The target is the chemotaxis protein CheX from Synergistales.

Target sequence: MSEDKKALVMQAICDGFLSIAKDLGERDFSPQSDDQPIGQDKIAVILSMISEDESMRGRFLFEGDAAQIKDLAEGMNGETLSDRAEVFFSVGEFANMVCGKAVTVVNNAYKGTNFRLTPPAIFSGTNMEITTPSVQSTELKYSGPVGLVRIDVGFEGV

Starting minibinder: MWYEYTINSTKDPETGETTYEVIERRFDPDAPELLDVLSEVTVTEDELRELLEDFIRRADDDLQ

Backbone model:
């Protein structure tokens, strides 16, 4: 039962990422077949998806080369961004849109689940390693126009 | 309110050990250009892992 919900969330995130990046961010991403890592200068965003009864608690991680995250944020805004805060706000909103669309799909298909999102937390820096601790997760890697990104989704418990 | 964390590493050339400077900032998504620095600490890799888990757990308590 919960495996079906997890699978639907994952599928909806994958589809939502590509479509929202294309439609709102004006950027095309394609699956990365190479095992090439994200560079040293990174930006990441984490948020959680928590069911109404708190029996399911998922985490969404979106991480990429800082240049690629900035490029996506500029696509979303239709202009060059000179302020780091505008980049951080844009990537947080991107995560909200991707996860918001995904949880709406699940909440419609499985009435009573009613996933809600936490506010995004944004991480930036060099040589940092961000993981989704205490969850079993699935990683998807993508190539964008100017760099790499990855999505990592996992659920606690059950 | 959203939170941003800047993490910068420094490697000791003598020992090869890495430390991380972590700067915690708060910003209002309605005025994202306004960032307030809340804290700045320097930690080891193990301490960084624990610190990030704490940040994520605090965010989990703040449902939208």
């Amino acid at each position: 039962m919960s495996e079906d919900k997890k699978a639907l969330v994952m599928q909806a995130i994958c589809d939502g990422f590509l479509s929202i990046a294309k439609d709102l961010g004006e950027r095309d991403f394609s699956p990365q077949s190479d095992d090439q890592p994200i560079g040293q200068d990174k930006i990441a965003v984490i948020l959680s998806m928590i069911s109404e009864d708190e029996s399911m608690r998922g985490r969404f991680l979106f991480e990429g080369d800082a240049a690629q995250i900035k490029d996506l944020a500029e696509g979303m805004n239709g202009e060059t961004l000179s302020d780091r805060a505008e980049v951080f706000f844009s990537v947080g909103e991107f995560a909200n849109m991707v996860c918001g669309k995904a949880v709406t799909v699940v909440n419609n298909a499985y009435k009573g689940t009613n996933f809600r999102l936490t506010p995004p937390a944004i991480f930036s820096g060099t040589n940092m390693e961000i993981t989704t601790p205490s969850v079993q997760s699935t990683e998807l890697k993508y190539s964008g126009p100017v760099g790499l990104v990855r999505i990592d989704v996992g659920f606690e418990g059950v | 309110m959203w939170y941003e964390y800047t993490i910068n590493s420094t490697k000791d050339p003598e020992t090869g050990e890495t430390t991380y400077e972590v700067i915690e900032r708060r910003f209002d998504p309605d005025a994202p250009e306004l960032l307030d620095v809340l804290s700045e600490v320097t930690v080891t890799e193990d301490e960084l892992r624990e610190l990030l888990e704490d940040f994520i757990r605090r965010a989990d308590d703040d449902l939208q």

Structures and outcomes here are computed, not measured: every verdict reflects how a predicted interface scores.

## Mutant 1

Q: What does Y20W do in the binder's second strand?

A: The modelled interaction is essentially unchanged, so the starting design remains the baseline, the best so far. Either ring only grazes target N127, and the larger one apparently finds little extra surface to cover.

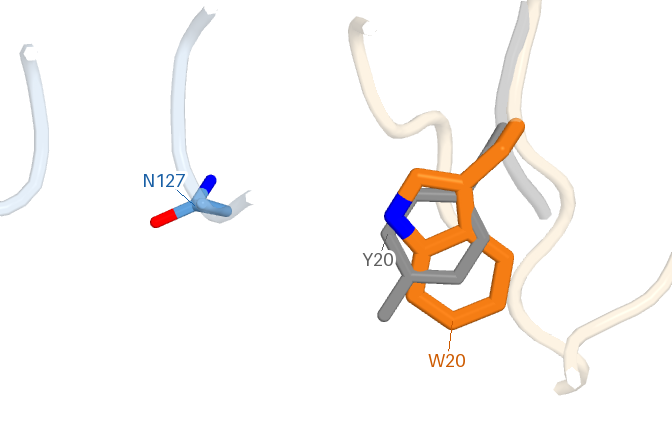
Y20W beside target N127, with the old side chain gray, the new one orange and target residues blue. Throughout, dashed lines are the polar contacts of just the one model drawn; the text goes by what most predictions agree on, which may be fewer bonds.

## Mutant 2

Q: How does F27I, further along that strand, compare?

A: It ties in silico and is not kept. Binder F27 lies against target F89 and I122, while isoleucine only brushes target F88 and I122. A smaller hydrophobic group seems sufficient despite the looser fit.

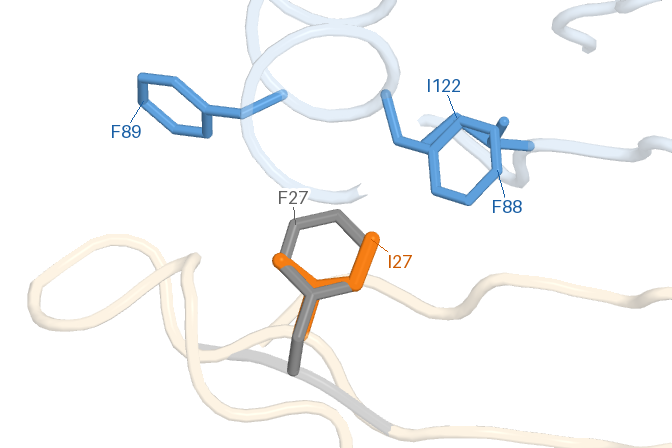
F27I with target F88, F89 and I122.

## Mutant 3

Q: And F27A at the same position?

A: The modelled interaction gets weaker, and the baseline stands. The mutant cannot be placed reliably on the target. Since isoleucine is tolerated, a lone methyl group is probably too small for the hydrophobic patch around target F89 and I122.

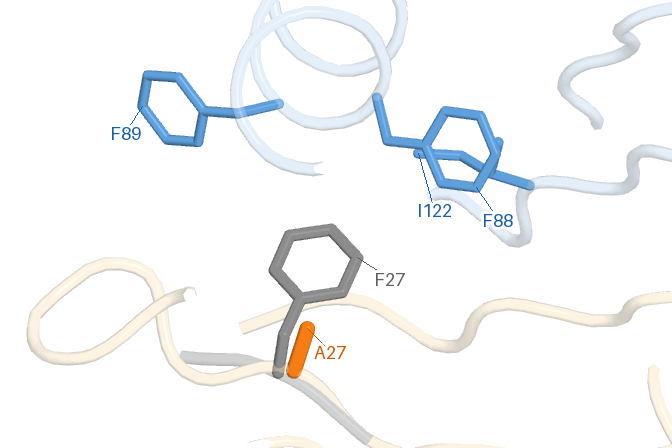
F27A with target F88, F89 and I122.

## Mutant 4

Q: What happens when Y3Q and E4P, in the binder's first strand, accompany F27L?

A: The calculation heavily disfavors this mutant, which is dropped with its binding mode uncertain. In the baseline, binder Y3 pairs its backbone with target I122, while E4 touches target F88 and I122 and hydrogen-bonds to S124. Proline lacks an amide hydrogen and may distort this strand, though no mutation is isolated.

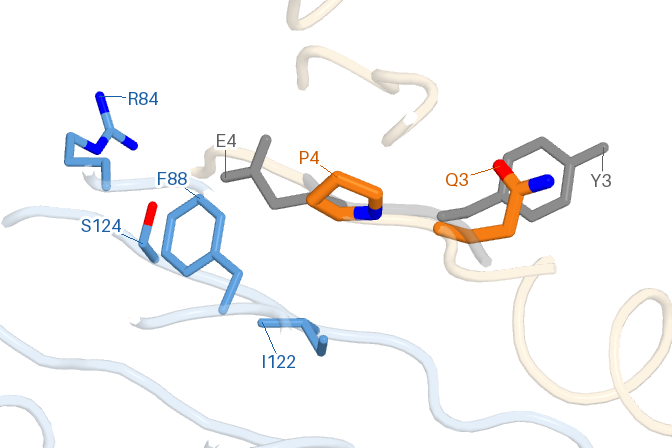
E4P and Y3Q with target R84, F88, I122 and S124.

## Mutant 5

Q: What comes of Y3F alone?

A: The score is about level, leaving the baseline in place. Both residues make the same backbone hydrogen bond to target I122, so the tyrosine hydroxyl appears dispensable.

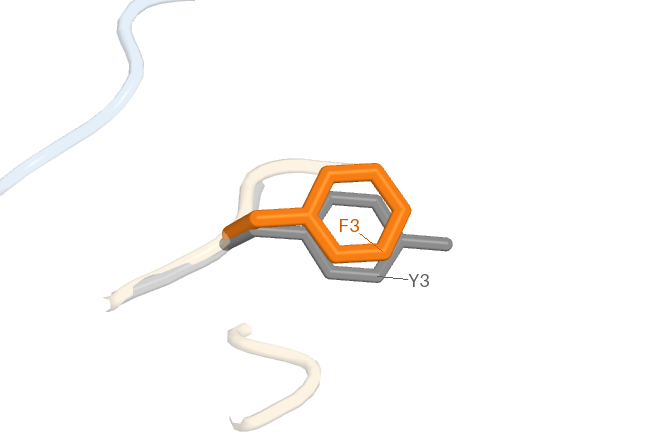
Y3F, with no target residue near enough to draw.

## Mutant 6

Q: Suppose Y3F is combined with F27A and with Q64A at the binder's C-terminus?

A: This mutant underperforms badly in silico and is discarded, with no dependable pose. Baseline Q64 hydrogen-bonds to target N96 and the backbones of L117 and T118, and rests against P119. F27A is already costly alone, and removing the glutamine side chain may compound that, but Q64A is not tested separately.

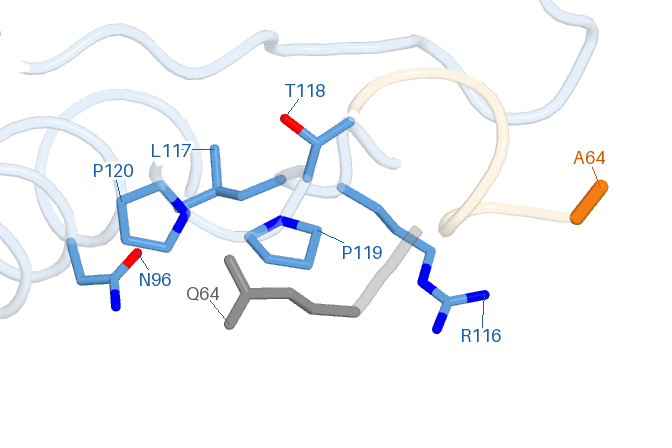
Q64A, laid onto the baseline's pose, with target N96 and R116 through P120.

## Mutant 7

Q: How does W2K fare at the start of the binder's first strand?

A: The modelled interaction gets much weaker, so tryptophan stays. Its broad ring covers target F89, G92, E93 and P120, whereas the lysine mutant has no trustworthy placement. A flexible, charged chain probably cannot replace that flat surface, even with acidic target E93 nearby.

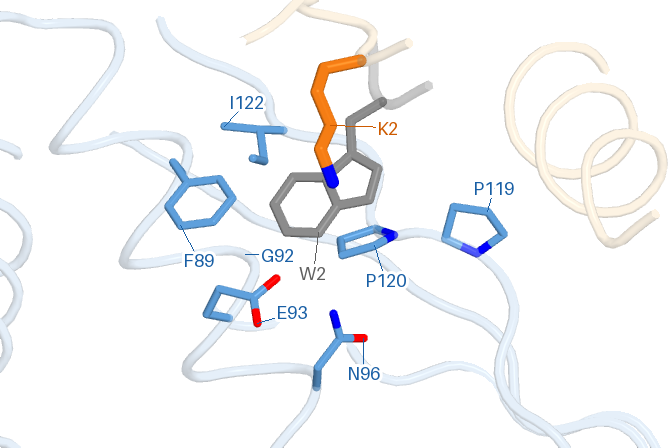
W2K with target F89, G92, E93, P120 and I122.

## Mutant 8

Q: What about Y5W and N8S in the first strand, plus L63R in the binder's tail?

A: The trio is inferior by the score and is set aside. Binder W5 keeps tyrosine's backbone pairing and its contact with target F123, adding A121. Position 8 stays peripheral. Binder L63 touches target I50, but arginine gives that up and approaches target R116. Repulsion between the positive charges is a plausible, unproven cause.

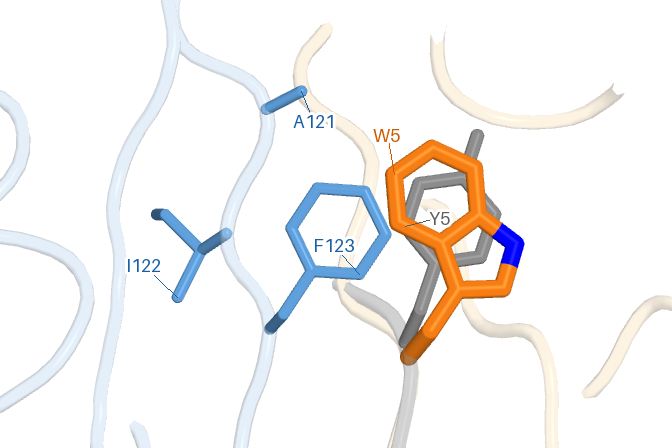
Y5W with target A121, I122 and F123.

## Mutant 9

Q: What is the effect of I56M in the binder's helix?

A: The calculation has no real preference, and isoleucine remains. Methionine preserves the contacts with target I46 and R59, reaches P133 and adds a hydrogen bond from its backbone to R59. Either hydrophobic residue seems to serve, and extra contacts need not bring a gain.

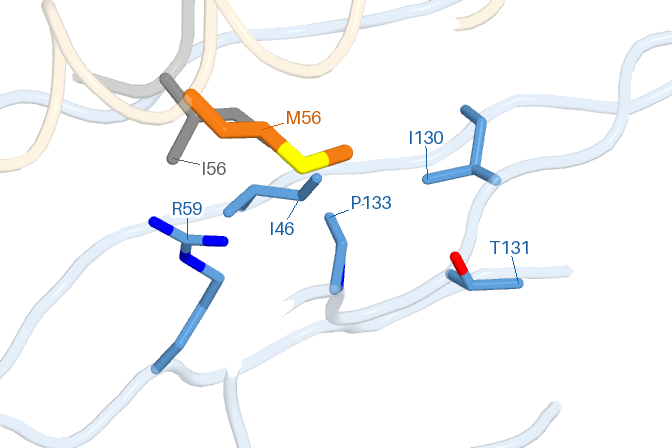
I56M with target I46, R59 and P133.

## Mutant 10

Q: How do Y3L and T6S in the first strand work with E53V in the helix?

A: They match the baseline in silico and are not adopted. Binder L3 retains the backbone bond to target I122, position 6 still only skims target R84 and S124, and V53 meets target P133 as glutamate does. These roles seem to demand little of the side chains.

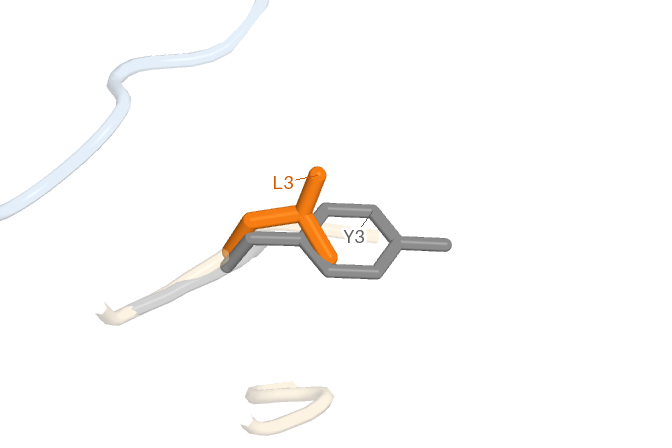
Y3L, with no target residue within drawing range.

## Mutant 11

Q: What follows from A59Q, late in the binder's helix?

A: The modelled interaction gets stronger, and this becomes the baseline. Alanine scarcely reaches target T118 and P119. Glutamine hydrogen-bonds to target T118 and the backbones of I46 and P119, so its longer, polar side chain probably satisfies groups that alanine leaves unpaired.

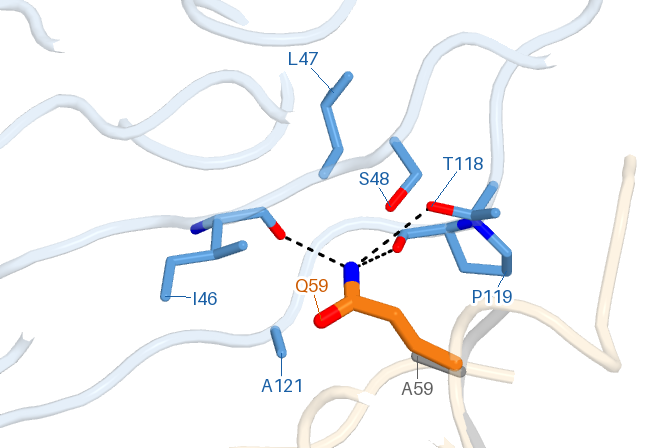
A59Q with target I46, T118 and P119.

## Mutant 12

Q: With Q59 in place, what does P32V do in the binder's third strand?

A: It is far superior by the score and is carried forward. Proline touches only target F89, while valine also meets A85 and E86. Binder F27 gains target A85 but loses I122, and binder L34 settles against target R84 and F88. Removing proline's backbone constraint may help this region fit the target helix.

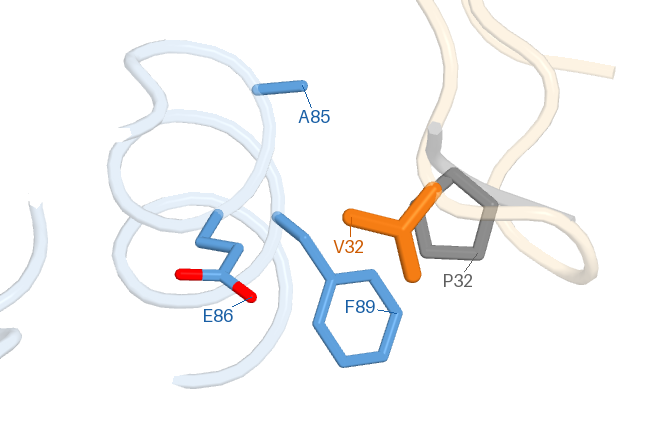
P32V with target A85, E86 and F89.

## Mutant 13

Q: What results from Y3N and E4V in the first strand, together with D54Y in the helix?

A: The calculation favors them, and all three enter the baseline. Binder N3 keeps the backbone bond to target I122. V4 loses glutamate's hydrogen bond to target S124 but still contacts F88 and I122, and position 54 has no consistent target partner before or after. Valine may suit both the strand and its hydrophobic neighbors, though the credit cannot be divided.

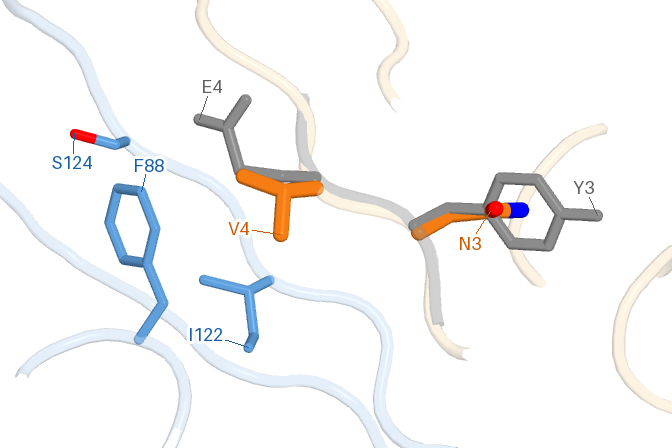
E4V and Y3N with target F88, I122 and S124.

## Mutant 14

Q: Where does Y20T lead when joined by L52S and I56R in the binder's helix?

A: The mutant is far inferior by the score and is rejected. Binder T20 loses a marginal touch on target N127, and S52 gives up leucine's contact with target F123. Binder R56 trades isoleucine's contacts with target I46, R59 and P133 for a salt bridge to E156, but sits near target R57 and R59. Lost hydrophobic packing and charge repulsion may both contribute.

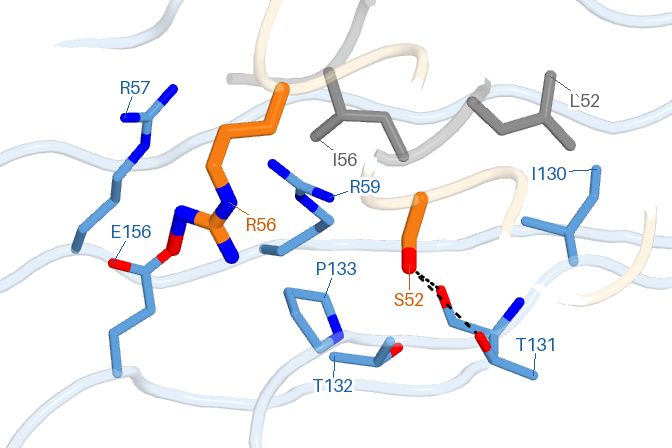
I56R and L52S with target R57, R59, P133 and E156.

## Mutant 15

Q: What does the binder mutation V32A change?

A: The modelled interaction holds steady, and valine is retained. Alanine keeps target F89 but loses A85 and E86. This suggests that the gain from P32V owes more to removing proline than to valine's added contacts.

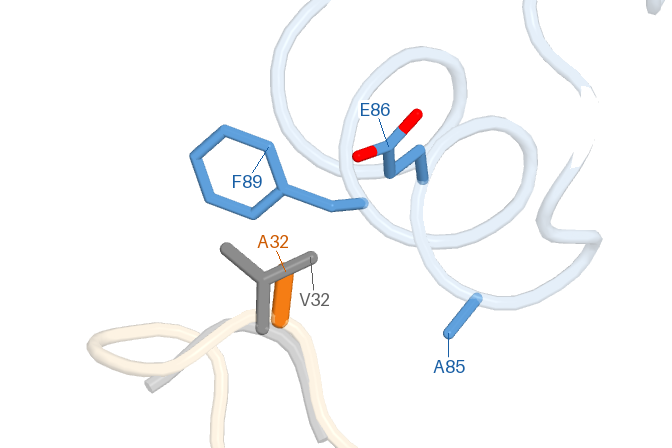
V32A with target A85, E86 and F89.

## Mutant 16

Q: How does I7L in the first strand perform with the binder loop mutations P29L and D62S?

A: It underperforms by a wide margin in silico, and the baseline stays. Binder L7 preserves the backbone bond to target S124 and the contact with M128, while L29 meets target F89 as proline does. S62 loses aspartate's contact with target P119, and binder F27 and L34 lose target F88 and R84, respectively. These modest changes do not clearly explain so large a drop.

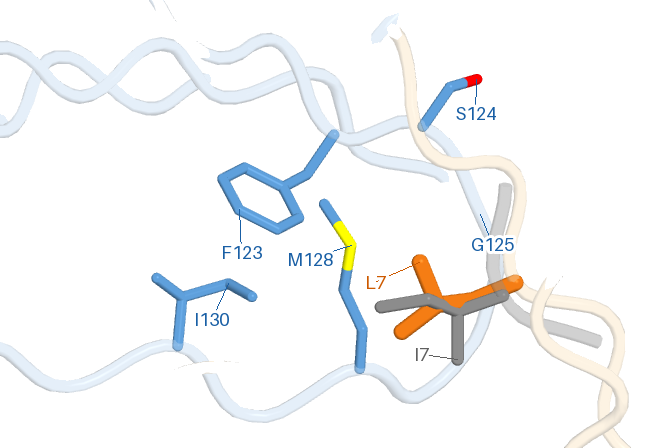
I7L with target F123, S124 and M128.

## Mutant 17

Q: And I7L by itself?

A: The score hardly moves, so the baseline is unchanged. Leucine reproduces isoleucine's contacts with target S124 and M128. The preceding loss therefore probably involves P29L, D62S or the combination of mutations.

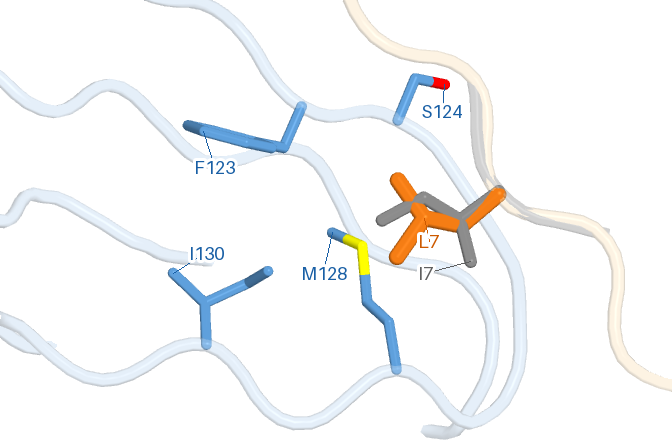
I7L alone with target F123, S124, M128 and I130.

## What CheX wants from a binder

The best design is mutant 13, which carries Y3N, E4V, P32V, D54Y and A59Q and far outperforms the start in silico.

Final sequence: MWNVYTINSTKDPETGETTYEVIERRFDPDAVELLDVLSEVTVTEDELRELLEYFIRRQDDDLQ

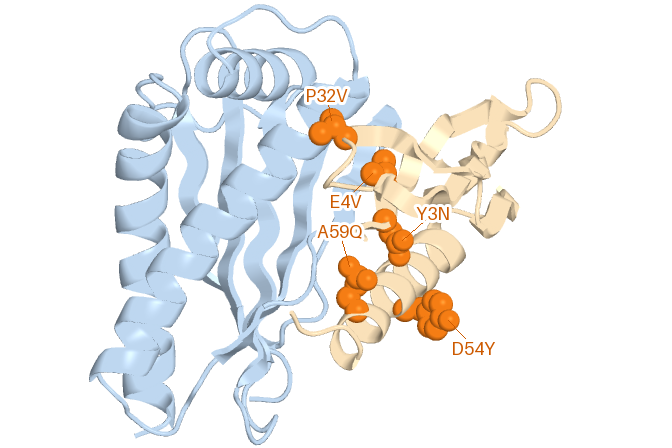
The final complex, with the target pale blue, the binder pale orange and the mutated side chains as orange spheres.

The predictions favor a binder strand that pairs with target I122 and S124 through the backbones of positions 3, 5 and 7, with considerable side-chain freedom at 3. Around target F88 and F89, they favor tryptophan at binder position 2, a hydrophobic residue larger than alanine at 27, and valine or alanine rather than proline at 32.

In the binder's helix, glutamine at 59 is favored for hydrogen bonding near target T118 and P119, and isoleucine or methionine suits 56. The best model also keeps binder L52 against target F123, binder D60 paired with target R57 and R59, and binder Q64 along target L117 to P119, though none is tested alone.

The calculations argue against lysine at binder position 2 and alanine at 27. Less certainly, since the evidence comes from combined mutations, they discourage proline at 4, arginine at 56 or 63 near the target's own arginines, and replacing binder P29 and D62 together.